# Fitting a helical minibinder to a DUF2470 domain

How does a helical protein grip a surface where charged groups sit beside exposed aromatic rings? Burying a ring shields it from water, but burying a charge costs hydration that new interactions must repay. The site on this DUF2470 domain-containing protein from Gemmatimonadota, made mostly of loops, poses both problems to an 87-residue minibinder.

Computed structures and interface scores, not experiments, underlie every contact and binding verdict here.

Target sequence: MTTETTSALAPADVLAATRDFFLGDDRMVDAWVDTESDTHIAFCTFRGNLSVAAFPDPAGPDGTRIRVTTLREEGIVPRLLAYLALAHARPSNVGP

Starting binder: SLVDEADAKLQVMLNTVKALRKRPDPAAKAAAQVMFDEIYREYIGDFKAELAALGGGNSPDAIEVRRLLKNFKHSAERKMKRLAAIQ

Predicted starting complex, target first:
Amino acid sequence: MTTETTSALAPADVLAATRDFFLGDDRMVDAWVDTESDTHIAFCTFRGNLSVAAFPDPAGPDGTRIRVTTLREEGIVPRLLAYLALAHARPSNVGP
Amino acid sequence: SLVDEADAKLQVMLNTVKALRKRPDPAAKAAAQVMFDEIYREYIGDFKAELAALGGGNSPDAIEVRRLLKNFKHSAERKMKRLAAIQ
Repeated sequence: MTTETTSALAPADVLAATRDFFLGDDRMVDAWVDTESDTHIAFCTFRGNLSVAAFPDPAGPDGTRIRVTTLREEGIVPRLLAYLALAHARPSNVGP
Repeated sequence: SLVDEADAKLQVMLNTVKALRKRPDPAAKAAAQVMFDEIYREYIGDFKAELAALGGGNSPDAIEVRRLLKNFKHSAERKMKRLAAIQ
């Protein structure tokens, strides 16, 4: 399954917010980083995997294009996208 | 199924860690460490038994069970480490 959307966050900030979603204290599913680069982060879960790619899209409505690809974690995708939309509206809270 | 049961137990472990990070409690932490160890050993054993029942080799089912065993071990160990780190 692949889903695309856009964001006003810079690509690096999309990837950072994605990491916080999966590794932060309020995470909904446990995941661990499989691979990552300047343009993507991929997670493993018990059942499957999920990856997020973020890249510049200056001709687009928001400046960044997001591609989410998953095997067996389709149920989490809407929550991840909602989290990323809220990250644009609210700064990430990085507690101690 | 074994997969659904293991997944549910991993979720219980995650929820336990999340609750203890919000409200640390040494007695609850100690009880959770015992519970996490029991889940770990039980489901590792169950996945190994499933693999043995498949006869080993490289059938699609055996490949999938090996993948699930690897992922279960990694997922459970991460939560055991997070639990141990709670002060």

The binder approaches with helices 1 and 3. The target presents an aspartate-rich loop from Asp25 to Ala31, Trp32 on a strand, a loop carrying Thr45, Phe46 and Arg47, and Arg72 nearby. All mutations are in the binder, and each mutant is made from and compared with the best design so far, initially the starting sequence.

## 1. Position 79

What does p.Lys79Leu do to predicted binding? It strengthens it, and this mutant becomes the best design so far. On helix 3, Lys79 forms a salt bridge with target Asp30. Leucine packs against that aspartate instead, while binder Ser75 gains a hydrogen bond to it. The new packing and hydrogen bond may together outweigh the lost ion pair.

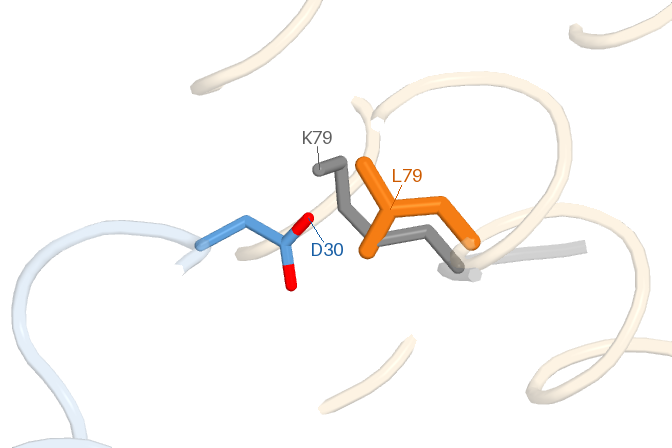
The p.Lys79Leu mutation beside target Asp30, with the old side chain gray, the new one orange and target residues blue. In every panel, a dashed line is a polar contact in that particular model; the description keeps to bonds found in a majority of the models.

## 2. Positions 18 and 21

How does p.Lys18Pro with p.Arg21Asp fare? The mutant is predicted to bind worse and is dropped. In helix 1, Lys18 packs against target Asp26 and hydrogen-bonds to the Arg27 backbone, while Arg21 pairs with target Asp25. Neither replacement keeps a lasting contact. Proline may distort the helix and aspartate may repel the acidic loop, but their effects cannot be separated.

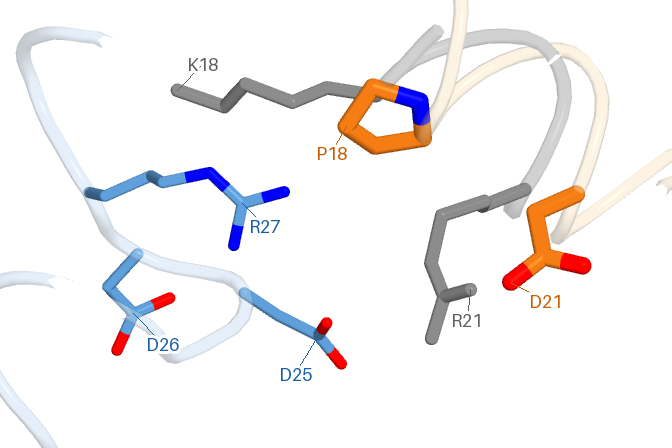
The p.Lys18Pro and p.Arg21Asp mutations near target Asp25, Asp26 and Arg27.

## 3. Positions 7, 21, 75 and 78

What follows from combining p.Asp7Ala, p.Arg21His, p.Ser75Met and p.Arg78Ala? Predicted binding is weaker, so none is kept. Ala7 still touches target Phe46 but loses Arg47, His21 only grazes target Asp25, and Met75 trades a hydrogen bond for packing. Ala78 gives up arginine's salt bridge to target Asp30, hydrogen bond to the Ala31 backbone and contact with Trp32. The accumulated polar losses are a plausible cause.

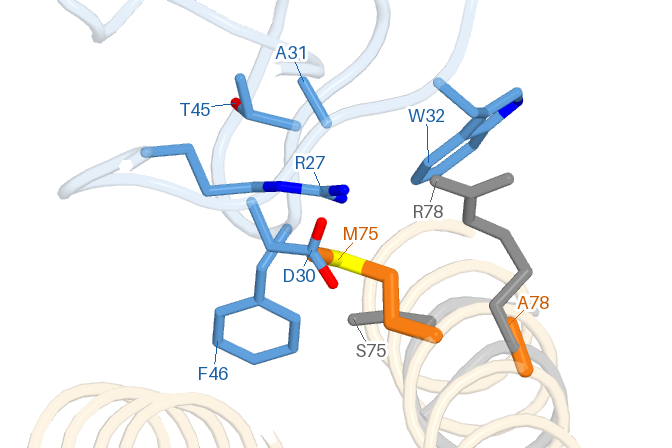
The p.Ser75Met and p.Arg78Ala mutations near target Asp30, Ala31, Trp32 and Phe46.

## 4. Position 74

Does p.His74Arg change the prediction? Hardly, and histidine stays. Both side chains rest against target Trp32 from helix 3, suggesting that this contact does not specifically need a histidine ring.

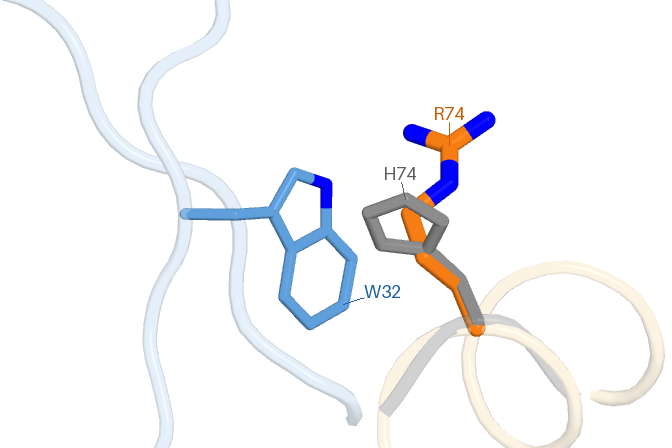
The p.His74Arg mutation beside target Trp32.

## 5. Positions 68, 71, 78 and 79

What happens with p.Leu68Met, p.Asn71His, p.Arg78Lys and p.Leu79Met together? The mutant is far inferior by the score and is discarded. It cannot be placed reliably on the target, so its contacts are unknown. The original Asn71 hydrogen-bonds to the backbone of target Thr45 and Phe46 while touching Trp32 and Phe46. Histidine might fit that geometry poorly, but three other helix 3 contacts are also at stake.

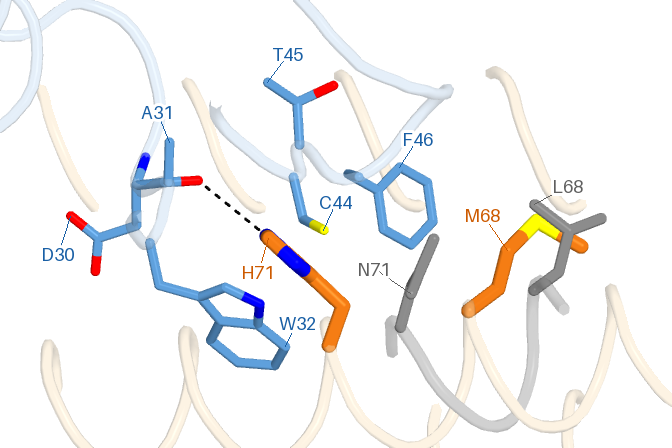
The p.Asn71His and p.Leu68Met mutations near target Trp32, Thr45 and Phe46.

## 6. Position 58

What is the effect of p.Asn58Asp? The score is essentially unchanged, and the mutation is not adopted. This residue lies in a binder loop and has no sustained target contact in either form, which probably explains why the added charge matters little.

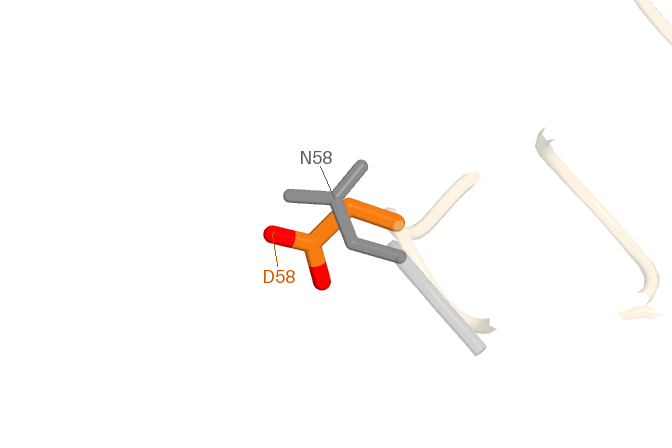
The p.Asn58Asp mutation, with no target residue close enough to draw.

## 7. Positions 67 and 68

How does p.Arg67Phe with p.Leu68Ser compare? The pair is computed to be unfavorable and is set aside. Phe67 cannot supply arginine's hydrogen bond to the backbone of target Arg47, and Ser68 scarcely reaches the target Phe46 ring that leucine covers. Binder Asn71 also loses its bond to the Phe46 backbone. Ending the charge clash with target Arg72 apparently does not compensate.

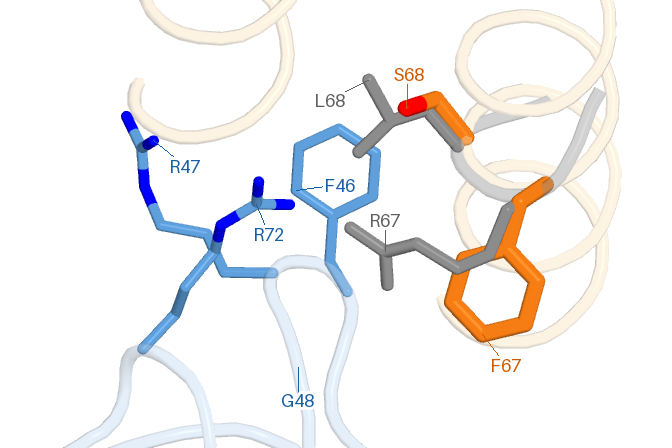
The p.Arg67Phe and p.Leu68Ser mutations near target Phe46, Arg47 and Arg72.

## 8. Position 7

Where does p.Asp7Thr leave the design? It scores about the same, so aspartate remains. Threonine on helix 1 preserves the packing against target Phe46 and Arg47 but loses the salt bridge to Arg47. That bridge seems dispensable, perhaps because binder Asp4 also pairs with the arginine.

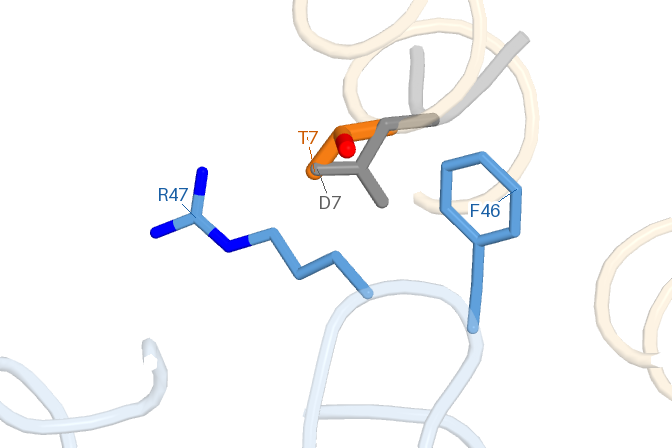
The p.Asp7Thr mutation beside target Phe46 and Arg47.

## 9. Position 18

What does p.Lys18His do? Predicted binding weakens, and lysine is retained. Histidine keeps the packing on target Asp26 and the hydrogen bond to the Arg27 backbone, and adds one to the Asp25 backbone. These contacts do not explain the decline. One possibility is that the acidic loop prefers lysine's positive charge to a mostly neutral ring.

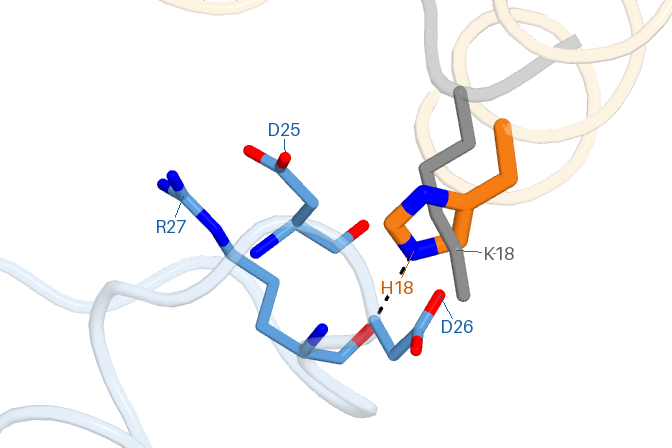
The p.Lys18His mutation near target Asp25, Asp26 and Arg27.

## 10. Position 75

How does p.Ser75Met fare alone? It is inferior by the score and is not kept. Methionine reaches target Asp30, Trp32, Thr45 and Phe46, but gives up serine's hydrogen bond to Asp30. Binder Arg78 also loses its salt bridge to that aspartate, and Leu79 its packing there. The larger side chain seems to gain contact at its neighbors' expense.

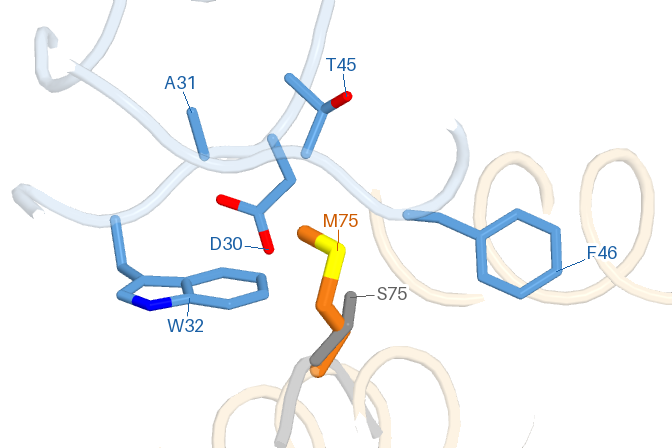
The p.Ser75Met mutation among target Asp30, Trp32, Thr45 and Phe46.

## 11. Positions 21 and 79

What comes of p.Arg21Lys with p.Leu79Asp? Predicted binding is about level, and the best design so far stands. Lys21 preserves the salt bridge to target Asp25. Asp79 puts negative charge near target Asp30, and binder Arg78 loses its bridge there. New packing by binder Leu14 and Arg82 may offset this, though the contacts do not clearly account for the tie.

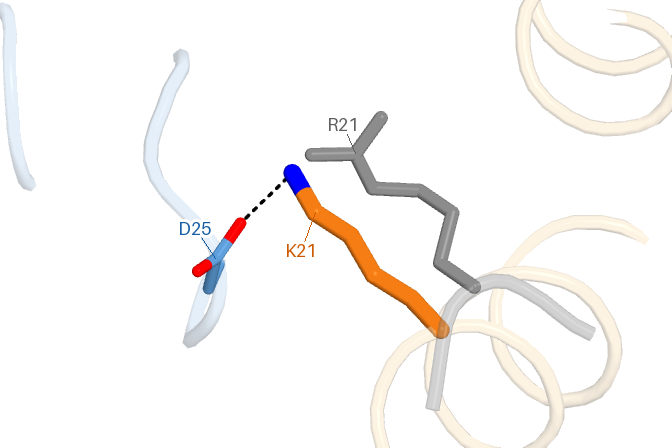
The p.Arg21Lys mutation beside target Asp25.

## 12. Positions 7, 68, 75 and 82

What do p.Asp7Glu, p.Leu68Met, p.Ser75Asp and p.Arg82Glu do together? The mutant is predicted to bind far worse and is rejected. Glu7 and Met68 keep their predecessors' contacts, and Glu82 pairs with target Arg27. However, Asp75 and Glu82 both bring negative charge toward target Asp30, replacing a hydrogen bond and a salt bridge, and binder Arg78 slips off target Trp32. Crowded acids are a plausible explanation, though no mutation is isolated.

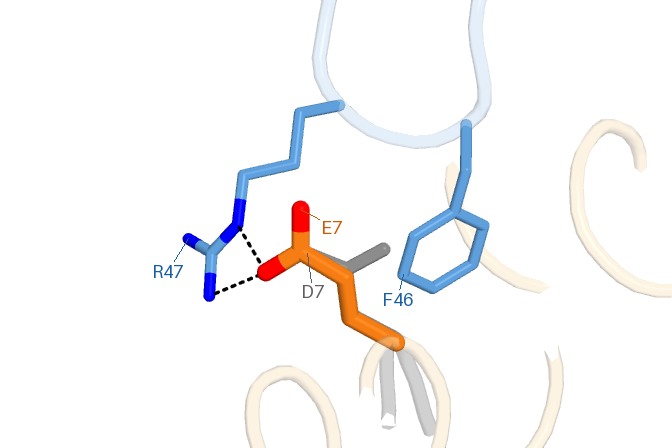
The p.Asp7Glu mutation beside target Phe46 and Arg47.

## 13. Positions 31, 47, 74 and 82

How does the set p.Ala31Arg, p.Phe47Leu, p.His74Lys and p.Arg82Glu perform? It is superior by the score, and all four mutations enter the best design so far. On binder helix 2, position 31 remains out of contact and Leu47 gives up phenylalanine's contact with target Phe46. Lys74 still lies against target Trp32.

Glu82 turns repulsion from target Arg27 into a salt bridge, while turning a bridge with Asp30 into repulsion. That exchange may pay when position 75 is serine rather than another acid, but the gain belongs to the set.

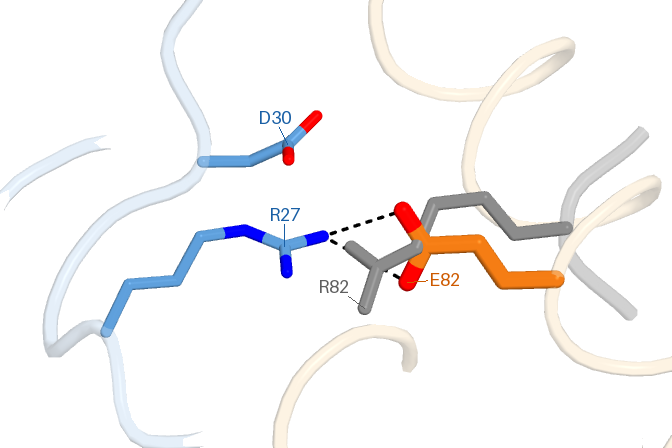
The p.Arg82Glu mutation near target Arg27 and Asp30.

## 14. Position 10

What is the result of p.Leu10Phe? Predicted binding is much weaker, so leucine stays. The new ring still meets target Phe46, but binder Val3 and Asp7 both lose contact with it. The bulkier residue probably prevents helix 1 from settling closely around the target's ring.

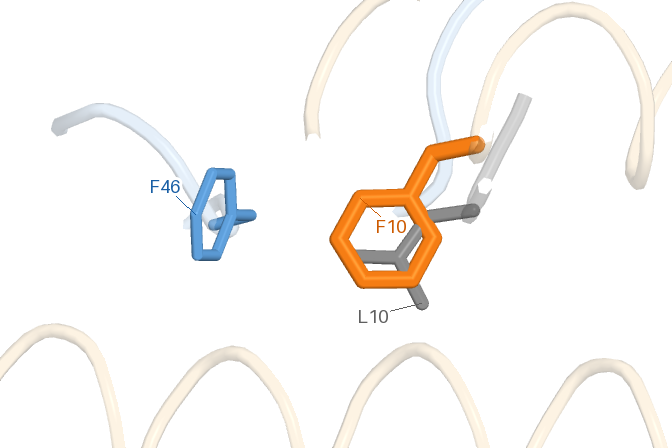
The p.Leu10Phe mutation beside target Phe46.

## 15. Positions 7, 67, 72 and 74

What follows from p.Asp7Leu, p.Arg67Gln, p.Phe72Ser and p.Lys74His? The combination is computed to be strongly unfavorable and is dropped. Leu7 loses the salt bridge to target Arg47, Gln67 loses the hydrogen bond to its backbone, and Ser72 only brushes target Phe46. His74 still touches target Trp32. Binder Val3 also leaves Phe46, and Asn71 loses its bond to the target Thr45 backbone, suggesting a general loosening around this loop.

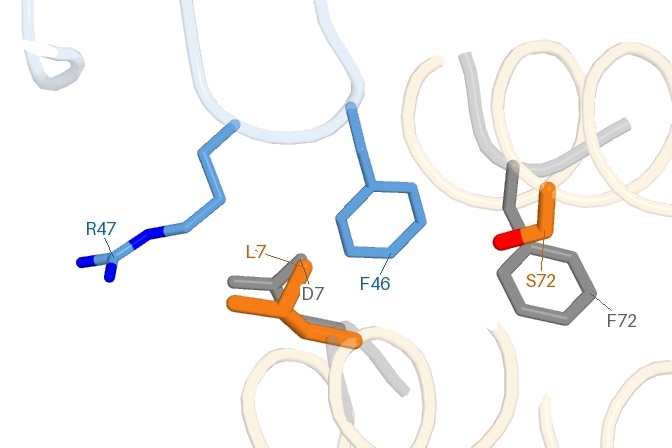
The p.Asp7Leu and p.Phe72Ser mutations near target Phe46 and Arg47.

## 16. Positions 6 and 82

How does p.Ala6Pro with p.Glu82Asn compare? It is far inferior by the score, and neither mutation is kept. No dependable binding arrangement emerges. Proline may disrupt helix 1 where Ala6 meets target Phe46, and neutral asparagine cannot reproduce Glu82's salt bridge to target Arg27. Either could contribute.

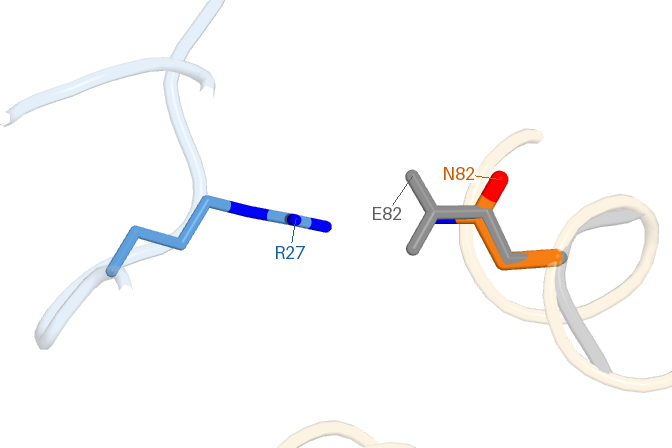
The p.Glu82Asn mutation near target Arg27, with the mutant laid onto the earlier design's pose.

## 17. Positions 21 and 84

What do p.Arg21Val and p.Ala84Arg achieve? The mutant is predicted to bind better and becomes the best design so far. Val21 gives up arginine's salt bridge to target Asp25 but also ends its repulsion from target Arg27, and binder Arg78 no longer crowds Arg27 either. Position 84 on helix 3 makes no steady contact before or after. Relieved repulsion may help, although an indirect effect of Arg84 is also possible.

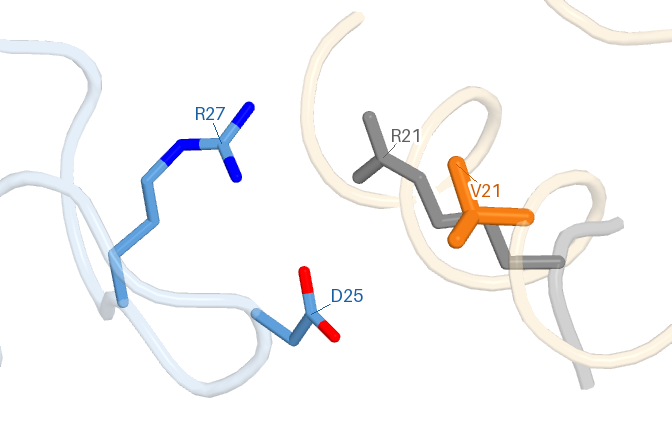
The p.Arg21Val mutation near target Asp25 and Arg27.

## 18. Position 7

What does p.Asp7Ile do? It is computed to be unfavorable, and aspartate is retained. Isoleucine packs against target Phe46 and Arg47 without the salt bridge, as threonine does in mutant 8. Here, however, binder Asp4 also loses its bridge to Arg47, and Val3 leaves Phe46. The larger, nonpolar side chain may displace the start of helix 1.

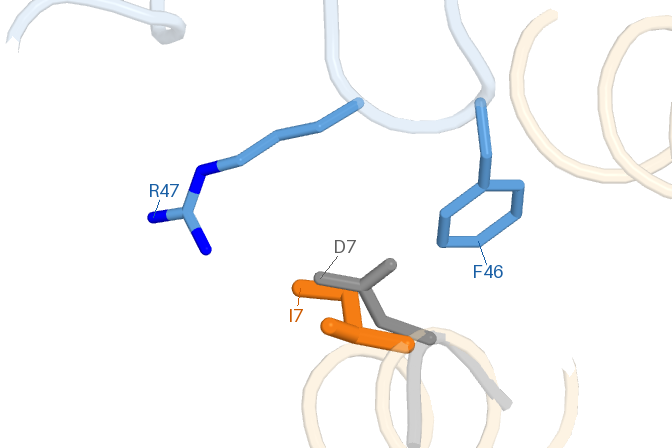
The p.Asp7Ile mutation beside target Phe46 and Arg47.

## The resulting design

Mutant 17 is the best overall, far superior to the start by the score and with a confidently predicted interface. It carries p.Arg21Val, p.Ala31Arg, p.Phe47Leu, p.His74Lys, p.Lys79Leu, p.Arg82Glu and p.Ala84Arg.

Final binder: SLVDEADAKLQVMLNTVKALVKRPDPAAKARAQVMFDEIYREYIGDLKAELAALGGGNSPDAIEVRRLLKNFKKSAERLMKELRAIQ

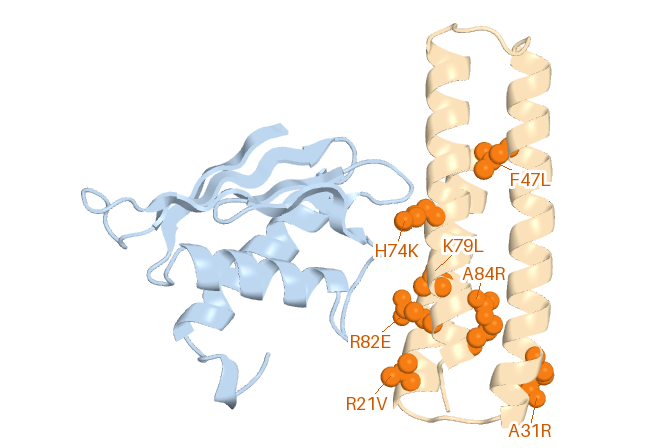
The final complex, with the target pale blue, the binder pale orange and side chains that differ from the start as orange spheres.

## What this target wants

The predictions favor a close-fitting, largely nonpolar cradle for target Phe46, built from binder Val3, Ala6, Leu10, Leu68 and Phe72. Around it, binder Asp4 and Asp7 pair with target Arg47, Glu64 pairs with target Arg72, and Arg67 and Asn71 hydrogen-bond to the loop's backbone. Position 7 also accepts small, polar threonine.

Around target Asp30 and Trp32, they favor a small hydrogen-bonding serine at binder position 75 and leucine over lysine at 79, alongside Arg78, which reaches both target residues. Position 74 accepts histidine, arginine or lysine. Along the acidic loop, binder Gln11 and Leu14 add contacts, lysine is preferred at 18, and 21 needs no salt bridge. Glu82 pairs with target Arg27, though its benefit is not isolated.

The predictions disfavor extra bulk at binder positions 10 and 75 and isoleucine at 7. Combined mutants also caution against helix 1 prolines, serine at 68 or 72, replacing Arg67, Asn71 or Arg78, and acids at both 75 and 82. Above all, they favor side chains that leave their neighbors' contacts intact.